Side-chain changes in a nanobody against a DNA polymerase beta domain protein

The site posed a problem of mixed chemistry. Glutamates and lysines lay among aromatic rings and loop backbone, so a binder had to cover nonpolar surface while leaving charged and polar groups with either a partner or access to water. The target was the DNA polymerase beta domain protein region from the Terrabacteria group. All structures and outcomes here were computed rather than measured, and real binding may differ.

Target sequence: MTTTLNRNFNVPLKKIAEFCHKWEIIEFAVFGSILRDDFSSDSDIDCLVKFSENSYWSLFDRVKMKEELALILNRKVDLVNRKSIENSENWLRKQEILKTNKVIYVKE

Starting nanobody (VHH) sequence: EVQLVESGGGLVQPGGSLRLSCAASGFTFSIYAFSWVRQAPGKGLEWIGRIAAPGKTNYNPSLESLVTISRDNSKNTLYLQMNSLRAEDTATYYCARVPIGYPIGDINNPNIVWGQGTTVTVSS

This is the structural model for those sequences.
Amino acid sequence: MTTTLNRNFNVPLKKIAEFCHKWEIIEFAVFGSILRDDFSSDSDIDCLVKFSENSYWSLFDRVKMKEELALILNRKVDLVNRKSIENSENWLRKQEILKTNKVIYVKE
Amino acid sequence: EVQLVESGGGLVQPGGSLRLSCAASGFTFSIYAFSWVRQAPGKGLEWIGRIAAPGKTNYNPSLESLVTISRDNSKNTLYLQMNSLRAEDTATYYCARVPIGYPIGDINNPNIVWGQGTTVTVSS
Repeated sequence: MTTTLNRNFNVPLKKIAEFCHKWEIIEFAVFGSILRDDFSSDSDIDCLVKFSENSYWSLFDRVKMKEELALILNRKVDLVNRKSIENSENWLRKQEILKTNKVIYVKE
Repeated sequence: EVQLVESGGGLVQPGGSLRLSCAASGFTFSIYAFSWVRQAPGKGLEWIGRIAAPGKTNYNPSLESLVTISRDNSKNTLYLQMNSLRAEDTATYYCARVPIGYPIGDINNPNIVWGQGTTVTVSS
């Protein structure tokens, strides 16, 4: 099953759900240009993820996550931890991301 | 149907080593986390450790030096290696498929899927 995030971009929901379960992600959202008219074939996909409270992933693990997700989405990705955004002192970026993101997966 | 089947239990002498296996079927093994749990005669359940889908492990601190958990996603099999076994390690050993979003070491969640267990006896 897929969902359309942009006129020319569909998301494979089953693969996203399996990815999230593997990496103990309880909420997966997108933000940034994928949700706007300036999204292009060269744009990265900005992903906002919430991890299970008791999970911990190294920097090496995060590289593996980005590589796997890029294969799933057939695009370069940026993975942003939701907790980092919620704790950010950059209030403008925080407000923009938290207000405009689109959730596409939530743990059942 | 989801099944977990442990094997490799038996009688072993003190100081010995043993590797237990857990064969899984009926679900996508590679995206699930698993725990090993044991129950000594007359005692409650004791959590041994957990292995996440990508392979990261967490152990009960009291057992950390004695056990190693691994997985082989190509064989849908979970392993528990135990070394320097003592009489107090006599127990029934269970593998368990554990849900995400709960504390590591949780053994009370109703969504845990348990195997039937394999018995290890450490005796002269």

Residues were numbered sequentially along each chain, without an antibody scheme. Each design was built on the current lead, initially the starting nanobody, and compared with it.

With p.Ala53Tyr + p.Ile100Asn, computed binding went down sharply. The binder's Ala53 in CDR2 had rested against target Lys22, and its Ile100 in CDR3 against target His21, Glu24 and Lys107. The variant could not be placed reliably. Crowding by tyrosine or loss of nonpolar surface with asparagine could each have been responsible.

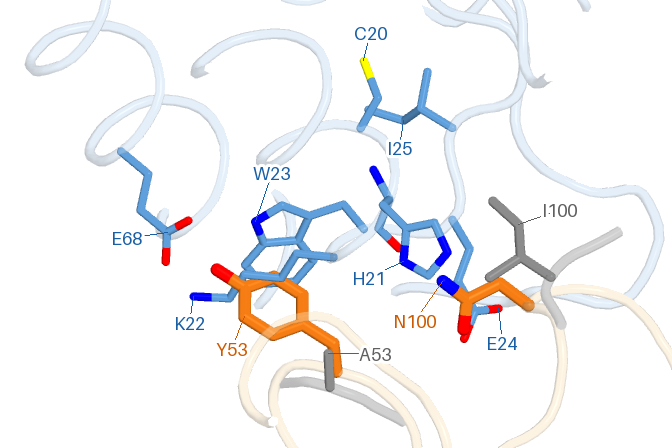
The p.Ala53Tyr + p.Ile100Asn variant laid onto the earlier pose near target His21, Lys22 and Glu24, with old side chains gray, new ones orange and target residues blue. Throughout, dashed lines are the polar contacts of just the one model drawn; the description keeps to bonds found in a majority of the models.

The CDR3 change p.Gly101Tyr was predicted to impair binding severely. The glycine backbone had hydrogen-bonded to target Ser52, and no dependable binding geometry emerged with tyrosine. The loop may have needed glycine's small size or unusual backbone freedom.

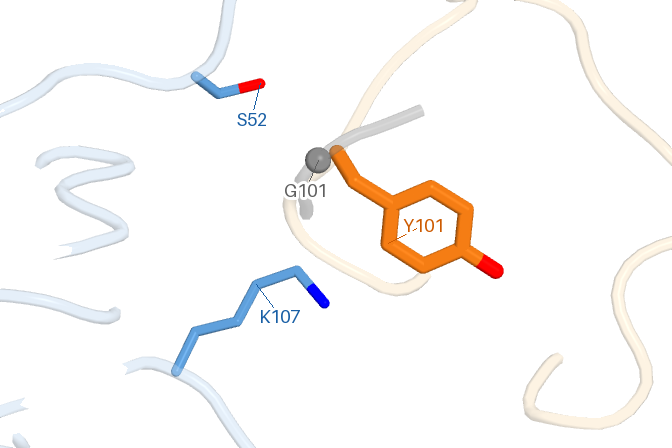
The p.Gly101Tyr change beside target Ser52 and Lys107.

The design carrying p.Arg50Asn + p.Tyr102Phe was predicted to bind far worse. Binder Arg50 in CDR2 had formed a salt bridge with target Glu24, whereas Tyr102 in CDR3 only grazed target Ser52 and Asn54. The new arrangement was uncertain. Losing the charge pair seemed likelier to matter than losing a hydroxyl, though the changes were not separated.

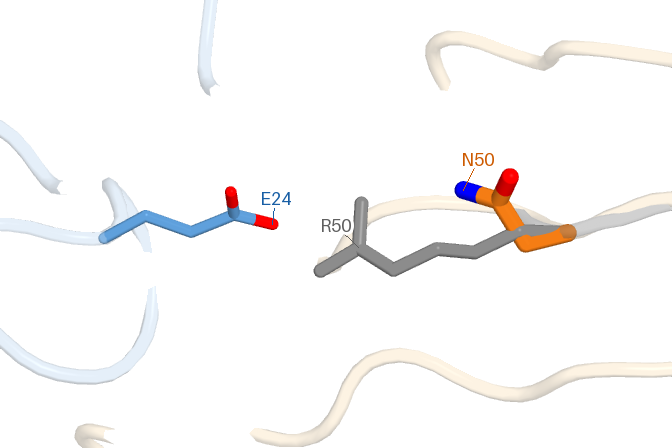
The p.Arg50Asn change near target Glu24, laid onto the earlier pose.

With p.Ile100Phe, computed binding went up. Phenylalanine kept isoleucine's contacts with target His21, Glu24 and Lys107 and also reached Ile25, Ile26 and Ser52. The broad ring apparently filled this patch more fully, meeting nonpolar residues that the shorter side chain had missed. This design became the current lead.

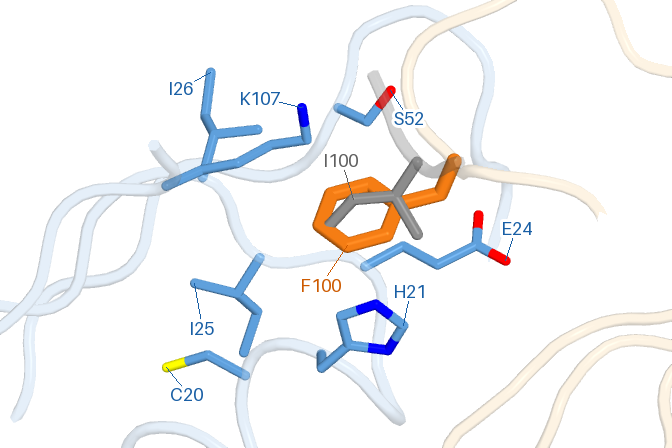
The p.Ile100Phe change among target His21, Glu24, Ile25, Ile26, Ser52 and Lys107.

Together, p.Ile31Leu + p.Phe100Trp were expected to reduce affinity greatly. In CDR1, Leu31 retained packing against target Glu18 and its backbone hydrogen bond to His21, but no longer packed against His21 or Lys22. Binder Trp100 touched the same residues as phenylalanine, and binder Lys56 gained a salt bridge to target Asp61. Leucine's different branching may have loosened the fit, although a cost from the larger ring could not be excluded.

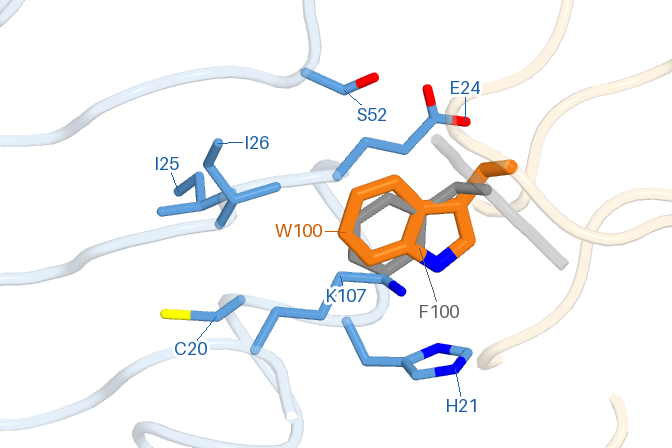
The p.Phe100Trp change with target His21, Glu24, Ile25, Ile26 and Lys107.

The pair p.Phe100Tyr + p.Tyr102Ser was predicted to destabilize the complex. Binder Tyr100 hydrogen-bonded to target Tyr105 and the backbone of target Ile25, but gave up packing against Ile25, Ile26 and Ser52. Binder Ser102, like the tyrosine before it, only brushed target Asn54. Either the thinner packing or the removal of the ring at position 102 could have explained the decline.

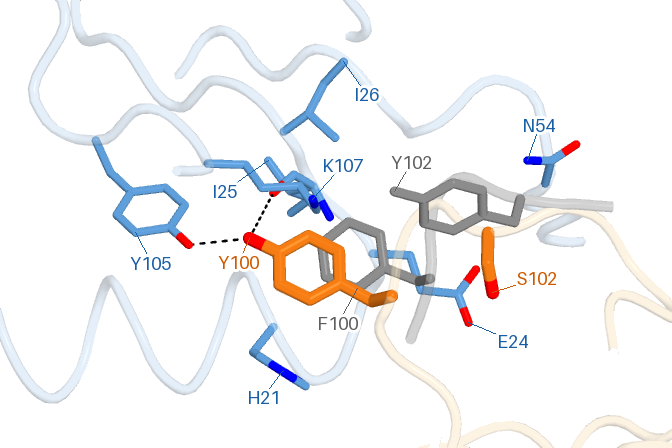
The p.Phe100Tyr + p.Tyr102Ser changes near target Ile25, Ile26, Asn54 and Tyr105.

For p.Arg50Leu + p.Tyr102Val, computed binding went down steeply. No trustworthy complex was obtained. Leucine could not replace arginine's salt bridge to target Glu24, while binder Tyr102 had made only marginal contact with target Asn54. Suspicion again fell on the lost charge, but again a second change accompanied it.

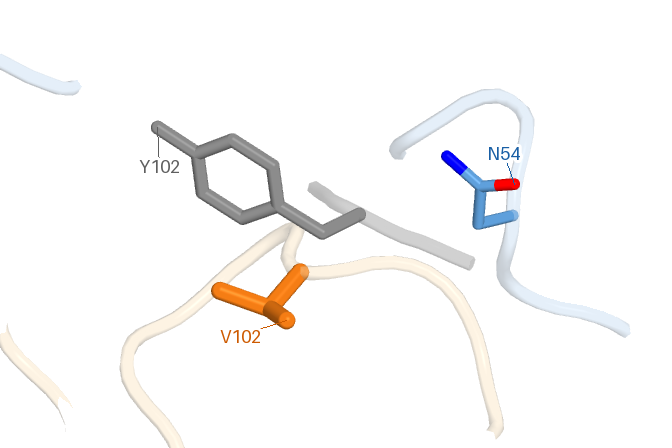
The p.Tyr102Val change near target Asn54, laid onto the earlier pose.

Combining p.Pro54Gln + p.Tyr102Asp was predicted to impair binding greatly. Pro54 in CDR2 had nestled against target Lys22, Trp23 and Trp57, and the variant found no convincing placement. Flexible, polar glutamine probably suited those tryptophans less than a compact proline ring did, though the new negative charge at binder position 102 may also have contributed.

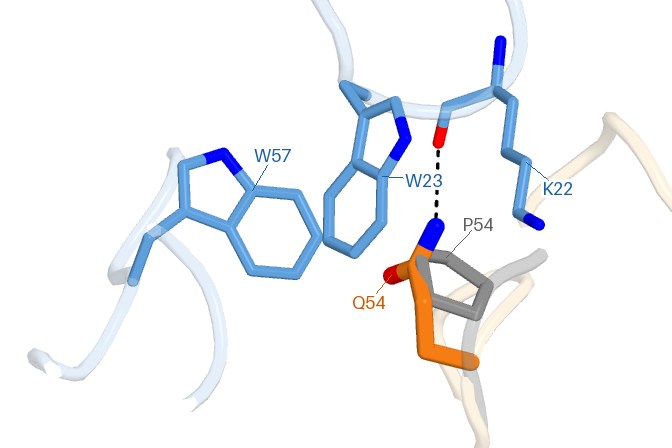
The p.Pro54Gln change beside target Lys22, Trp23 and Trp57.

The changes p.Tyr32Trp + p.Lys56Arg were expected to enhance affinity. Trp32 in CDR1 lay against target His21, as tyrosine had. Arg56 in CDR2 preserved lysine's hydrogen bond to the backbone of target Tyr56 and its packing against Trp57, while adding a hydrogen bond to Ser58 and a salt bridge to Asp61. Arginine's guanidinium group can engage several acceptors at once, which plausibly helped, although tryptophan may have shared the credit. Both changes entered the current lead.

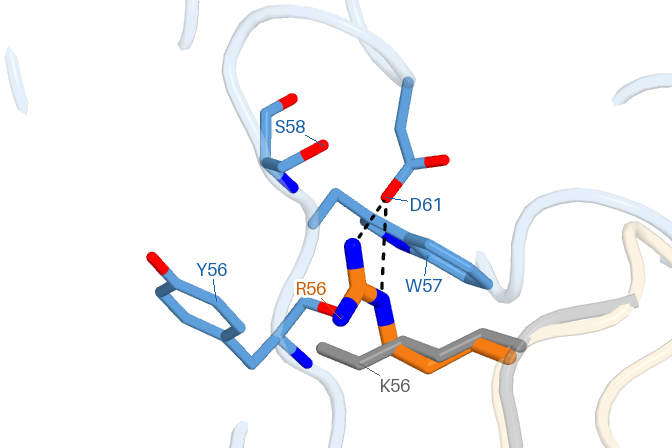
The p.Lys56Arg change with target Tyr56, Trp57, Ser58 and Asp61.

With p.Ile31Arg + p.Ala53Glu, the nanobody was predicted to bind much worse. Binder Ile31 had covered target Glu18, His21 and Lys22, and binder Ala53 had touched the same lysine. Although the new charges looked complementary to that helix, the variant's position could not be established. Close packing by compact side chains may have mattered more than possible charge pairs.

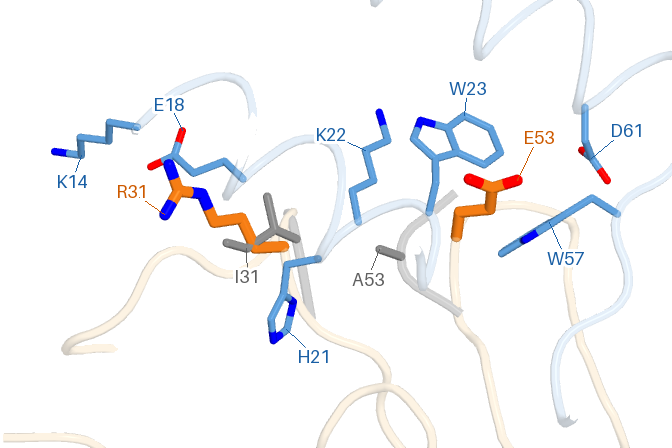
The p.Ile31Arg + p.Ala53Glu variant laid onto the earlier pose near target Glu18, His21 and Lys22.

On its own, p.Arg56Ser made computed binding go down. Serine only skimmed target Trp57 and Asp61, losing the salt bridge and the hydrogen bonds to target Tyr56 and Ser58. This supported the inference that arginine's reach and charge were useful here.

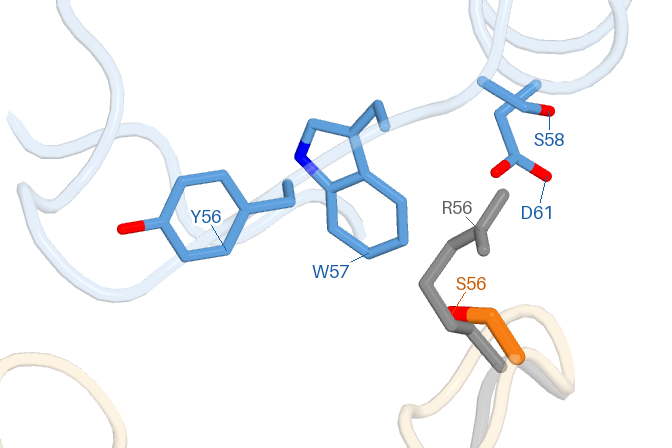
The p.Arg56Ser change with target Tyr56, Trp57, Ser58 and Asp61.

The CDR3 pair p.Ile107Val + p.Asn111Gly was predicted to stabilize the complex. Neither position made a persistent contact with the target before or after, so contacts did not explain the gain. An effect on loop shape was possible but untested. Both changes were carried forward in the current lead.

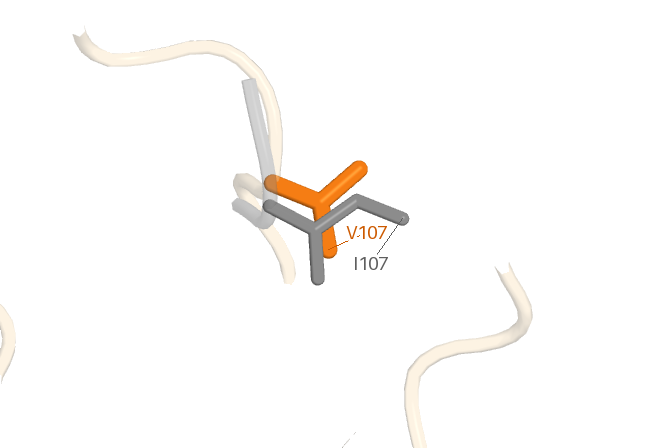
The p.Ile107Val change, with no target residue close enough to draw.

Made alone, p.Tyr102Val was expected to reduce affinity. In the current lead, the backbone of binder Tyr102 now hydrogen-bonded to target Asn54, whereas valine made only a glancing contact. Since the bond came from the main chain, beta-branched valine may have acted by shifting the local loop conformation.

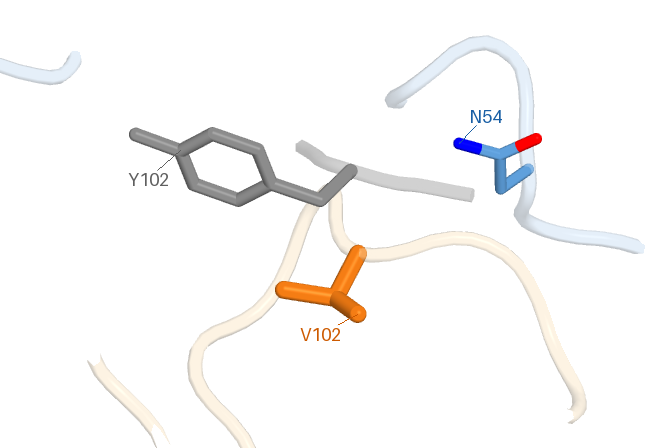
The p.Tyr102Val change beside target Asn54.

The change p.Ile31Asn was predicted to destabilize the complex strongly. Its backbone hydrogen bond to target His21 survived, but packing against Glu18, His21 and Lys22 disappeared. Despite their polar ends, these target side chains offered carbon surface, which isoleucine apparently covered much better than the similarly sized amide.

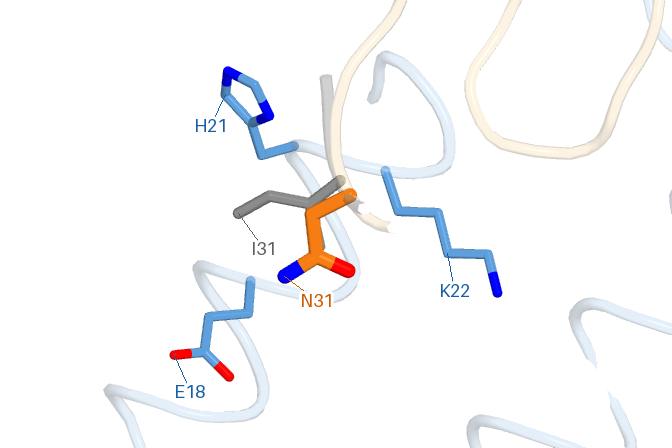
The p.Ile31Asn change beside target Glu18, His21 and Lys22.

After p.Phe100Val, computed binding went down by a wide margin. Valine still met target Glu24 and Lys107, but lost His21, Ile25, Ile26 and Ser52, along with a hydrogen bond that the lead's Phe100 backbone made to target Lys107. It seemed too short to span the patch.

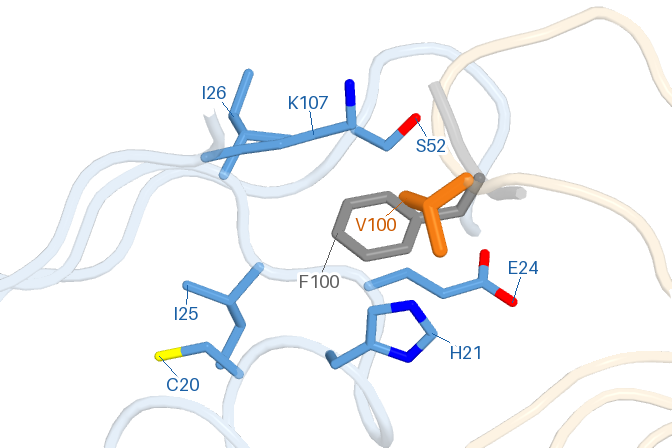
The p.Phe100Val change among target His21, Glu24, Ile25, Ile26, Ser52 and Lys107.

The single change p.Pro54Glu was predicted to impair binding severely. The binder's proline had sat against target Lys22, Trp23 and Trp57, and with glutamate no reliable arrangement was found. Placing a carboxylate against two tryptophans was probably costly despite the nearby lysine, and the loop may also have missed proline's rigidity. The result echoed the earlier design with polar, flexible glutamine here, this time without a second change.

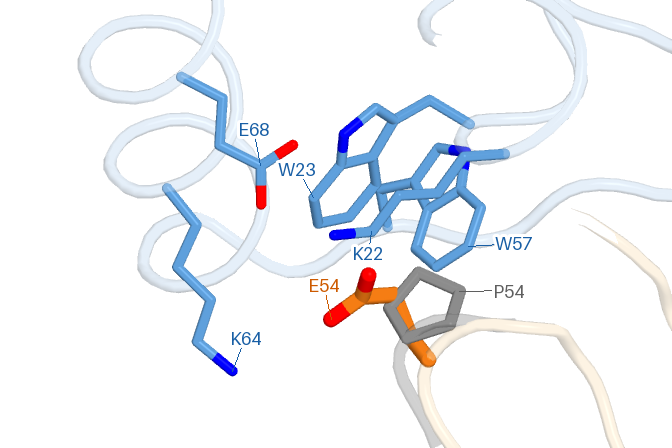
The p.Pro54Glu change near target Lys22, Trp23, Trp57, Lys64 and Glu68.

The design with p.Ala52Ser + p.Phe100Leu was predicted to bind far worse. Binder Ala52 in CDR2 had packed against target Trp57, while its serine replacement only brushed that residue and Glu24. Binder Leu100 retained target His21, Glu24 and Lys107 but lost Ile25, Ile26, Ser52 and the backbone hydrogen bond. Its footprint matched that of the original isoleucine, consistent with a preference for a ring, although the serine may have added to the loss.

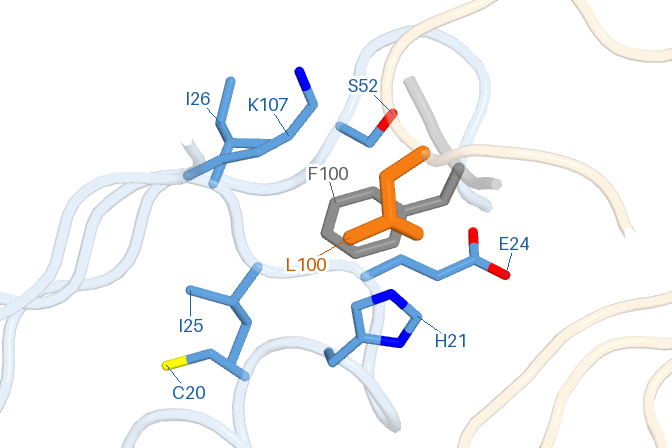
The p.Phe100Leu change among target His21, Glu24, Ile25, Ile26, Ser52 and Lys107.

Introducing p.Phe100Tyr alone left computed binding about the same. The ring still lay against target His21, Glu24, Ile25, Ile26 and Lys107, and its hydroxyl hydrogen-bonded to target Tyr105 and the backbone of target Ile25. Contact with target Ser52 and the backbone hydrogen bond to Lys107 were lost, and the gains and losses apparently balanced. This suggested that the earlier decline with p.Phe100Tyr + p.Tyr102Ser owed something to the serine, although the lead had changed in between. The current lead kept phenylalanine.

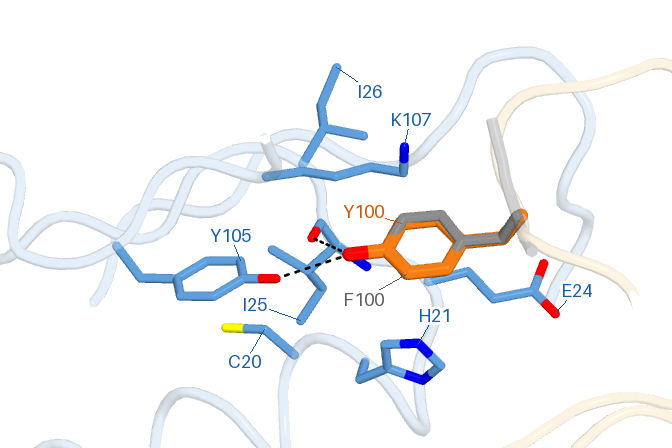
The p.Phe100Tyr change among target His21, Glu24, Ile25, Ile26, Tyr105 and Lys107.

The best design overall carried p.Tyr32Trp + p.Lys56Arg + p.Ile100Phe + p.Ile107Val + p.Asn111Gly. It was predicted to bind far better than the starting nanobody, and its interface was modelled with moderate confidence.

Final nanobody sequence: EVQLVESGGGLVQPGGSLRLSCAASGFTFSIWAFSWVRQAPGKGLEWIGRIAAPGRTNYNPSLESLVTISRDNSKNTLYLQMNSLRAEDTATYYCARVPFGYPIGDVNNPGIVWGQGTTVTVSS

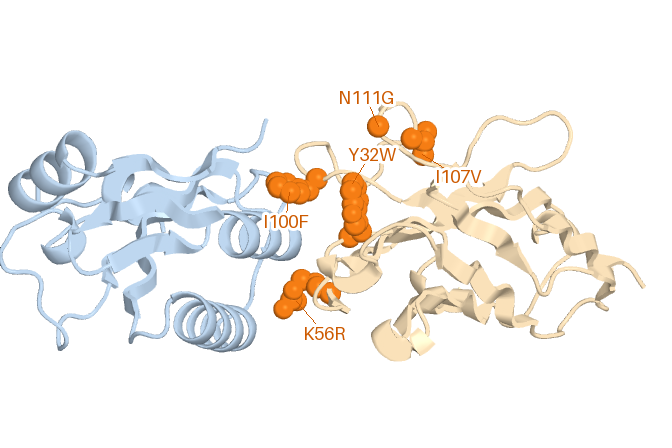
The whole final complex, with the target pale blue, the binder pale orange and the side chains that differ from the start as orange spheres.

For this target, the predictions favored closely fitted nonpolar side chains together with well-placed positive charges. At binder position 100 they favored phenylalanine, or about equally tyrosine, whose ring could span target His21, Glu24 and Lys107 and still reach Ile25 and Ile26. They favored isoleucine at position 31 against the target helix bearing Glu18, His21 and Lys22, with an aromatic neighbor at 32, and compact Ala52, Ala53 and Pro54 over the surface formed by target Lys22, Trp23 and Trp57. Binder Arg50 and Arg56 paired with target Glu24 and Asp61, respectively, though Arg50 was never changed alone. Elsewhere in CDR3, the predictions favored keeping Gly101 and Tyr102, and adding Val107 with Gly111 for reasons the contacts did not reveal.

They argued against polar or charged replacements at binder positions 31 and 54, short side chains at 56 and 100, and bulk at 101. Less certainly, because other changes came with them, they also disfavored leucine at 31, loss of the charge at 50, serine at 52, larger residues at 53 and tryptophan at 100.